The target is a bacterial lipoyl-binding domain-containing protein.

Target sequence: MYYLYTELKLKHSFCVPDLGKVEGDVVLISWLVDDGDHVDEGDEVVELETSKVTFSIESDKTGNIKLMKQKGSSVKVGEEIAVIS

Starting minibinder: SEIRAGDMVLEIRPERDDDGERLVFRIRLRLRDGSIRKLFVRLNERLTEENLDDLTEQVERLVRFQFRDYLSDEVFQRARAVIRQQMRDFLNQ

The predicted pose of the binder on its target:
């Protein structure tokens, strides 16, 4: 019975970072990993673009990544774009 | 440029992109255990006097986001000053 609770893992949302004055679209340029891949904390996983900057961000957790958005999607600050479990 | 934060070292390298027209920042933080955290930022606008401060703020926000778990506000303020100066140097060259 208790094994069921211990086997449930936290799912960690991976969200578009707060960039301040950015209005309008953030574009998901590309994923640097495949859906379902194992990622370690510090692995670069996604490239994002605003009107001002293009940047890559790292995973902040170790686990298996599930991609929630396709390459080329418009996304918003704070939007969940992947889940790491 | 390098900024010391205790046992950690934050390195901020300005570069030109593939076309040579845009400024890129390669930013690396070496942690106590020797591991490296990275941030790559390309400016999507040609740098001018008029947009320098806005672009500096955008890069600073990304530095704060990427390294939020490791660095103090004092270090982030020093990083912003370095980034701003690197932008000014790029503009004047």
């Amino acid at each position: 019975m208790y094994y069921l609770y211990t086997e449930l893992k936290l799912k960690h949302s991976f969200c578009v970072p707060d960039l301040g004055k950015v209005e309008g679209d953030v574009v998901l340029i590309s994923w640097l990993v495949d859906d379902g891949d194992h990622v370690d904390e510090g692995d670069e996983v996604v490239e994002l673009e605003t009107s001002k900057v293009t940047f890559s961000i790292e995973s902040d957790k170790t686990g298996n990544i599930k991609l929630m958005k396709q390459k080329g999607s418009s996304v918003k600050v704070g939007e969940e774009i992947a889940v790491i479990s | 440029s390098e900024i010391r934060a205790g046992d950690m070292v934050l390195e901020i390298r300005p570069e030109r992109d593939d076309d040579g027209e845009r400024l890129v920042f390669r930013i690396r933080l070496r942690l106590r255990d020797g591991s490296i955290r990275k941030l790559f930022v390309r400016l999507n606008e040609r740098l001018t006097e008029e947009n320098l401060d806005d672009l500096t703020e955008q890069v600073e926000r990304l530095v704060r986001f990427q390294f939020r778990d490791y660095l103090s506000d004092e270090v982030f303020q020093r990083a912003r000053a370095v980034i701003r100066q690197q932008m000014r140097d790029f503009l004047n060259q």

All structures and effects of sequence changes described here are computed predictions, not measurements.

The first step makes K38F, N44L and R68L in the starting binder, and predicted binding is greatly reduced. In a binder loop, N44 hydrogen-bonds to target T54 and the backbones of T50 and V53. Leucine keeps the backbone pairing with target K52 but cannot make those other bonds, and R68L removes a salt bridge to target D60. Either polar loss could contribute. The starting design remains the current lead.

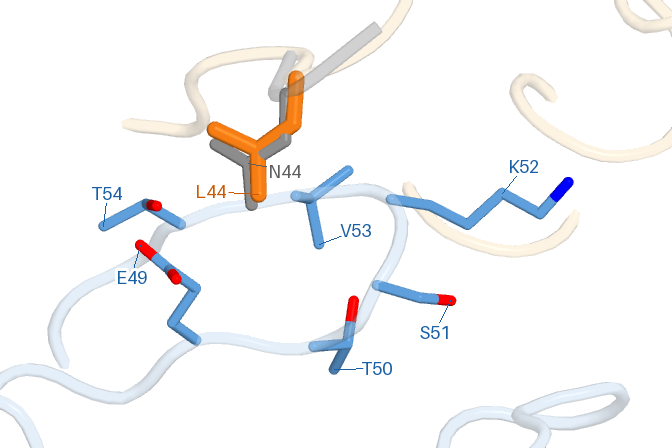
N44L near target residues E49 to T54, with the old side chain in gray, the new one in orange and target residues in blue. Only one of the repeated predictions is pictured each time, with dashes for its possible hydrogen bonds; the discussion ignores those that don't recur across predictions.

With K38R, R42K and E57D, predicted binding is essentially unchanged, and the current lead stays. Positions 38 and 42, on the binder's fourth strand, keep their backbone hydrogen bonds to target E58 and T54, while position 57 has no steady contact with either side chain. Preserving both the charges and the backbone bonds probably explains the tolerance.

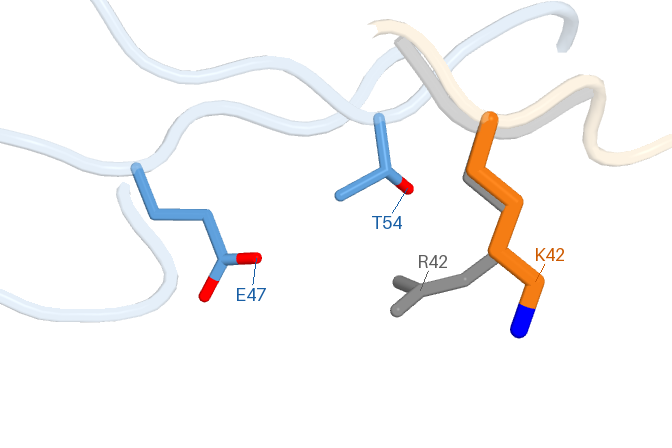
R42K beside target E47 and T54.

R42A, R61M and F65A together perform about as well as the current lead in silico and are not kept. Binder A42 still pairs with the backbone of target T54. On the binder's first helix, M61 covers target L19 and G20 as arginine does, and also reaches D18. A65 gives up target I57 and only grazes P17, and the salt bridge to target D60 disappears. The contacts do not make clear why these losses cost so little.

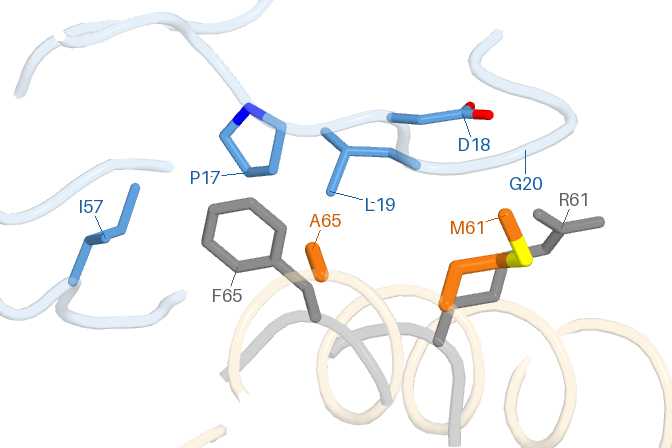
R61M and F65A with target P17 to G20 and I57.

Combining K38R, V41T and Q66D is expected to reduce affinity sharply. Binder position 41 trades nonpolar contact with target V53 for a hydrogen bond to the T54 backbone. Binder Q66 rests against target E58 and hydrogen-bonds to it, whereas the shorter aspartate does neither. A negative charge may also be unwelcome near that glutamate, though the two changes cannot be separated.

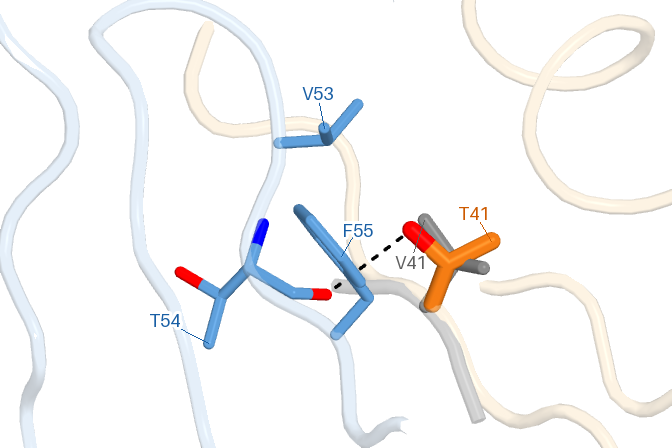
V41T next to target V53, T54 and F55.

The next step, L39H, N44D and L62F, underperforms in silico by a wide margin. D44 still hydrogen-bonds to target T54, but it loses the bonds to the T50 and V53 backbones and brings a negative charge close to E49. Aspartate lacks asparagine's amide donor, which plausibly matters here. F62 exchanges target L19 for I57, and binder Q66 lets go of target E58. New contacts, including a hydrogen bond from H39 to the target S56 backbone, apparently do not compensate.

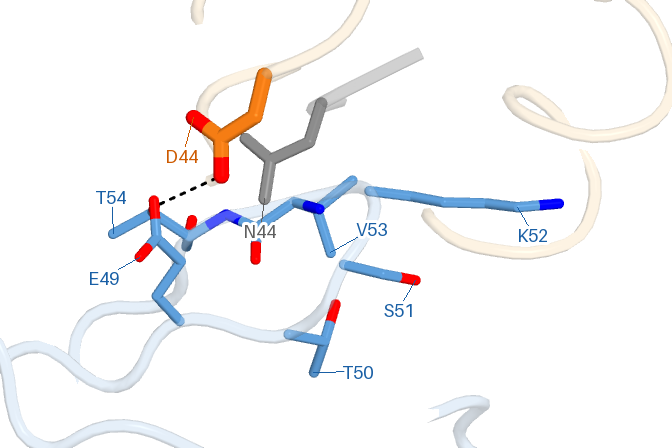
N44D among target residues E49 to T54.

Predicted affinity decreases with L39V, R61K and L62A. Binder position 39 stays marginal, and K61 retains contact with target L19 and G20. The clearer change is at binder position 62, where leucine spans target L19 and F55 but alanine reaches only F55. Thinner hydrophobic packing is a likely cause, although binder R37 also loses its salt bridge to target E41.

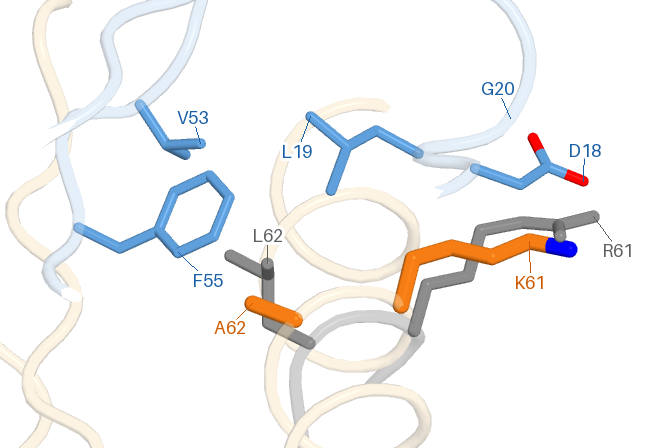
R61K and L62A with target D18, L19, G20, V53 and F55.

Predicted affinity increases with F40W, R42K and Q58I, and this design becomes the current lead. Binder F40 only brushes the target strand, whereas W40 lies against T54 and F55 and pairs with the S56 backbone. On the helix, Q58 contacts just target K52, while I58 also reaches L19, K21, V22 and V53. Nearby, binder D54 and E57 pick up target K21. Isoleucine seems to suit this patch of aliphatic side chains and lysine stems, but no substitution is tested alone.

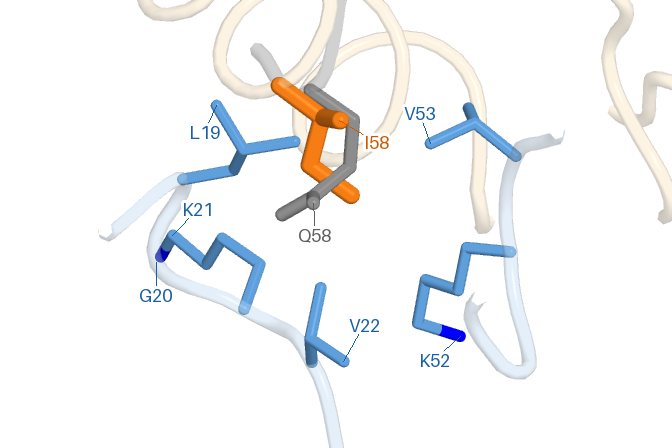
Q58I with target L19 to V22, K52 and V53.

Adding K38R, L55F and R61A leaves predicted binding about the same, so none is carried forward from this step. Phenylalanine at binder position 55 extends leucine's contact with target K52 to V53, while A61 keeps target L19 but loses G20. A small gain and a small loss may cancel, or neither may matter much.

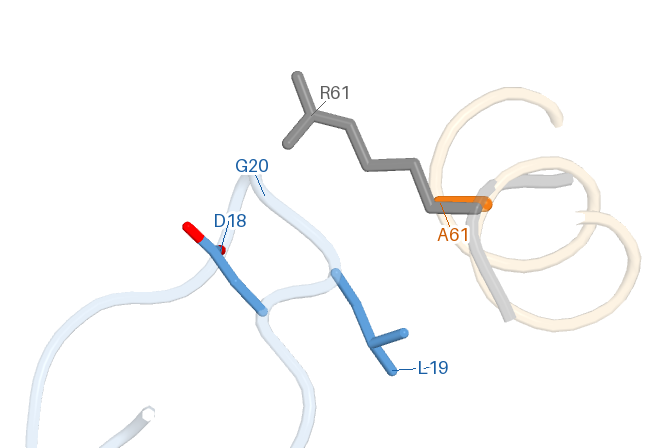
R61A beside target D18, L19 and G20.

The combination of K38R, L55F and D69H outperforms the current lead in silico and replaces it. R38 keeps the backbone hydrogen bond to target E58, and binder F55 again meets target K52 and V53. In the loop after the helix, D69 has no steady partner, whereas H69 sits against target D60 and hydrogen-bonds to it. Replacing an acid with a potential donor makes sense near a carboxylate. Comparison with the previous step points to H69, the retained R61, or both.

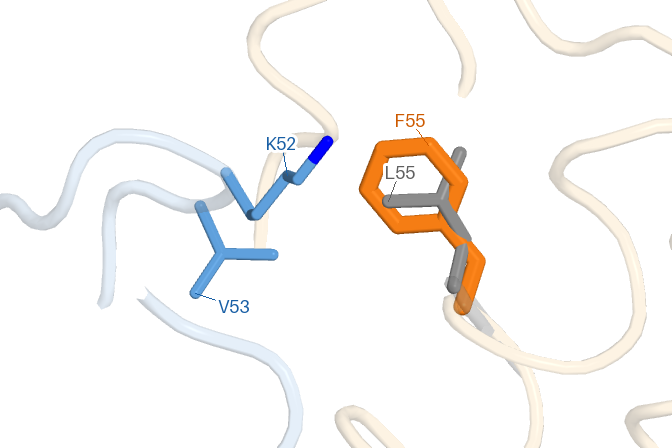
L55F next to target K52 and V53.

R37W, E45R and I58V give a design that is inferior by the score. Binder E45 forms a salt bridge with target K52, and arginine puts a like charge there instead, despite bonding to the S51 backbone. The smaller V58 loses target V22 and K52. W37 spreads beyond target E41 and G42 to E58, S59 and D60, but this broader contact seems insufficient to offset the repulsion and lost packing.

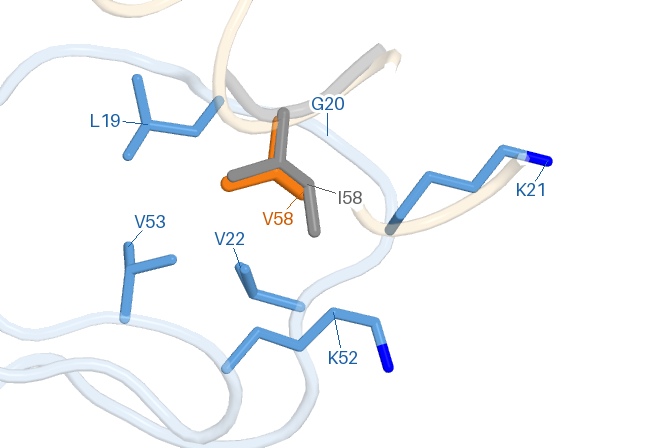
I58V with target L19 to V22, K52 and V53.

After L43A, D54G and Y70T, predicted binding is reduced. Binder position 43 has little target contact before or after. G54 loses aspartate's salt bridge to target K21, and binder E57 and I58 also stop packing against that lysine. T70 lacks tyrosine's hydrogen bond to target E41. These losses could account for the result, and glycine may also loosen the helix.

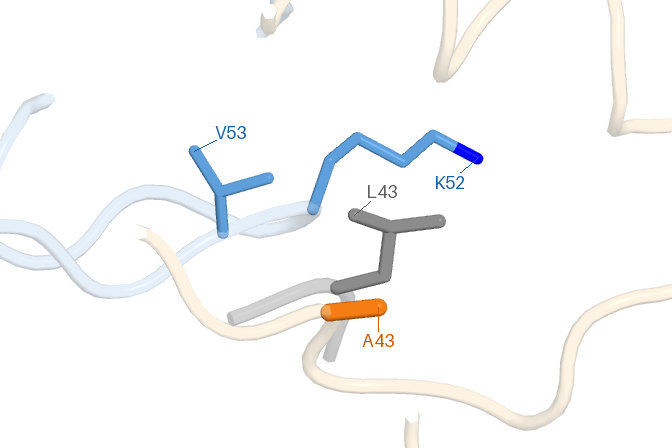
L43A near target K52 and V53.

A step with K42R, N44Y and I58F is far inferior to the current lead by the score. Y44 keeps the backbone pairing with target K52 but loses asparagine's hydrogen bonds to T50, V53 and T54. F58 touches target K21 and K52 while missing L19, V22 and V53. Both rings may be too bulky for their sites. Binder W40 also loses contact with target E47 and S56.

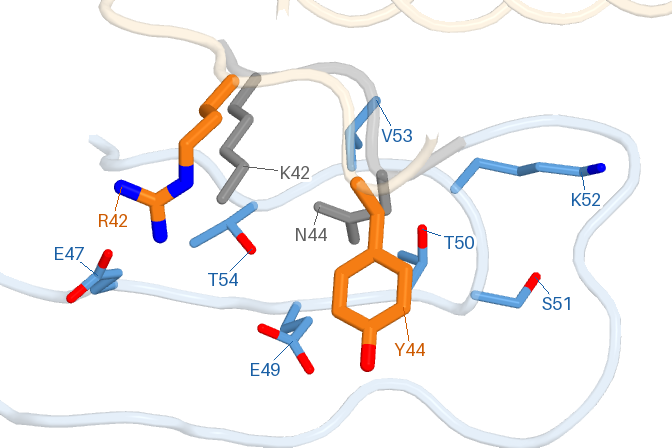
N44Y and K42R with target E47 and E49 to T54.

Introducing K42R, R61F and F65Y is expected to reduce affinity. R42 adds a hydrogen bond to target T54, and Y65 keeps phenylalanine's contacts with target P17 and I57. F61 lies along target D18, L19 and G20 but cannot form the salt bridge that R61 makes with D18 in the current lead. Since earlier steps tolerate losing that arginine, the cause may instead be a poorly fitting ring, consistent with binder I58 losing target L19 and K21.

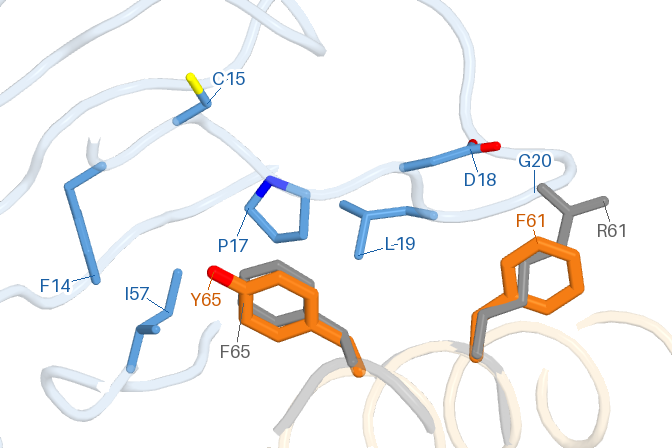
R61F and F65Y with target residues including P17 to G20 and I57.

The design carrying R38H, W40T and Q66H underperforms in silico. H38 preserves the backbone hydrogen bond to target E58. In the current lead, W40 covers target E47, T54, F55 and S56 and hydrogen-bonds to S56, while the much smaller threonine hardly reaches this surface. H66 still touches target E58 but loses glutamine's bond to its backbone. The missing indole is a plausible cause, with position 66 possibly contributing.

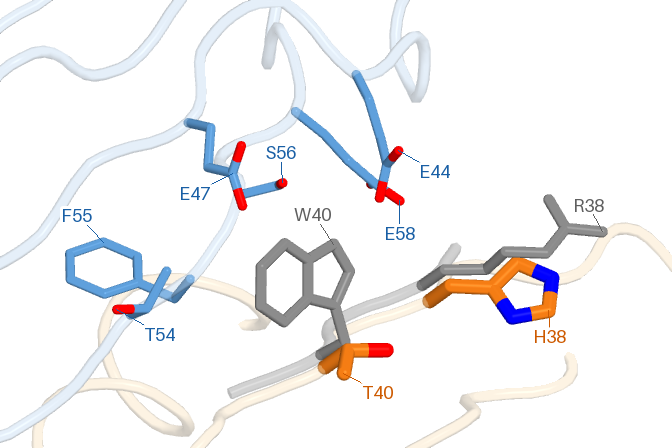
W40T and R38H with target E44, E47, T54 to S56 and E58.

K42R, F55Y and E57D make no appreciable difference to predicted binding, and the current lead is retained. R42 maintains the backbone pairing with target T54, and D57 preserves the salt bridge to target K21. Binder Y55 adds a hydrogen bond to the target K52 backbone, perhaps balanced by binder W40 losing target E47 and S56.

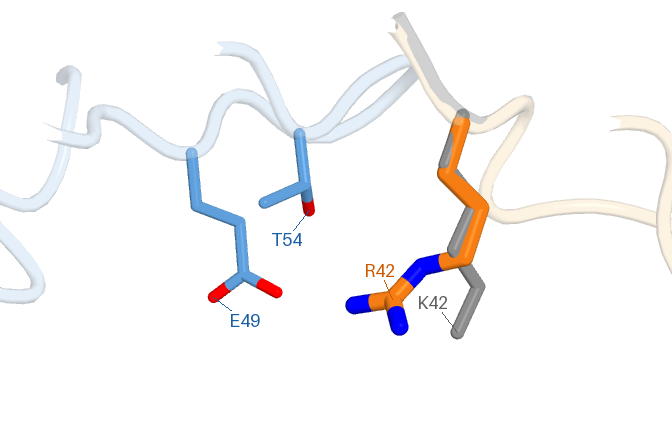
K42R beside target E49 and T54.

With R38N, N44P and F65Q, predicted affinity decreases steeply. The binder cannot be placed reliably on the target, so its new contacts are unknown. Proline has neither a backbone NH nor a side-chain amide and would be expected to disrupt the bonds N44 makes with target T50 and K52 to T54. Glutamine is also more polar than the phenylalanine facing target P17 and I57, though alanine is tolerated there in an earlier step.

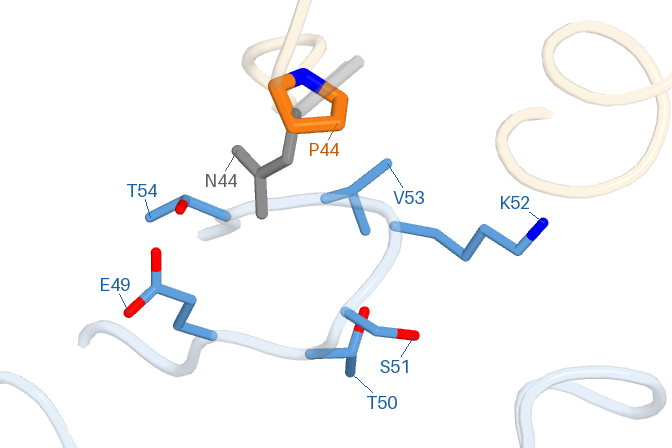
N44P with target residues E49 to T54.

The substitutions K42Q, E45D and I58Y reduce predicted binding. Q42 keeps the backbone pairing with target T54, but the shorter D45 loses the salt bridge to target K52. Y58 hydrogen-bonds to the target K21 backbone while giving up L19, V22 and V53, and binder D54 loses its salt bridge to K21. As with phenylalanine, a ring at position 58 appears to fit less well than isoleucine.

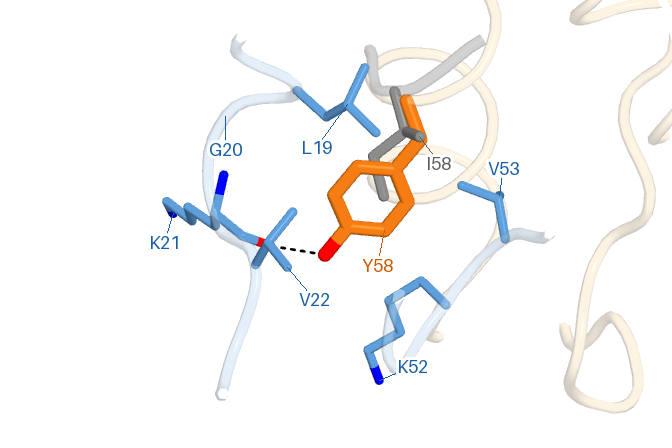
I58Y with target L19 to V22, K52 and V53.

The best design overall comes from the ninth step. It carries K38R, F40W, R42K, L55F, Q58I and D69H, far outperforms the starting design in silico, and has a confidently predicted interface.

Final sequence: SEIRAGDMVLEIRPERDDDGERLVFRIRLRLRDGSIRRLWVKLNERLTEENLDDFTEIVERLVRFQFRHYLSDEVFQRARAVIRQQMRDFLNQ

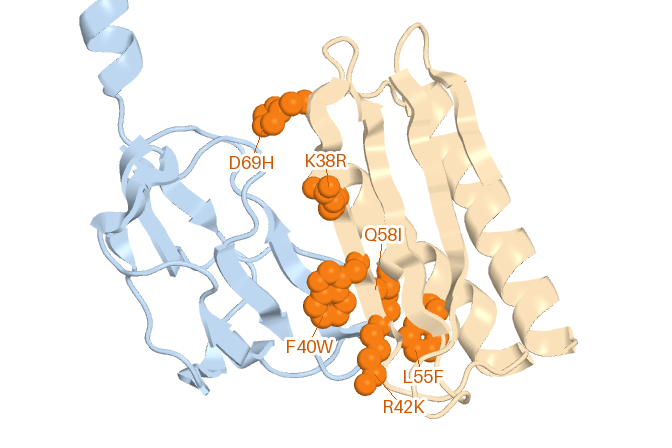
The final complex, with the target in pale blue, the binder in pale orange and side chains that differ from the start as orange spheres.

The predictions favor a binder whose fourth strand and adjoining loop make backbone hydrogen bonds along target K52 to E58. Because substitutions come in groups, individual preferences are inferred. The most consistent is asparagine at binder position 44, bonding to target T50, V53 and T54: every design with leucine, aspartate, tyrosine or proline there has much lower predicted affinity. Tryptophan is favored at binder position 40 and valine at 41, while 38 and 42 act mainly through backbone bonds and appear more permissive.

On the binder helix, the predictions favor isoleucine at 58 against target L19, V22 and V53, leucine at 62 against target L19 and F55, and glutamine at 66 for target E58. Binder position 55 accepts an aromatic ring. Around this core, they favor complementary polar groups: binder E45 for target K52, acids at 54 and 57 for target K21, and H69 and Y70 for target D60 and E41. They argue against like charges near target E49, K52 and E58, smaller side chains at binder positions 40, 58 and 62, and aromatic rings at 44 and 58.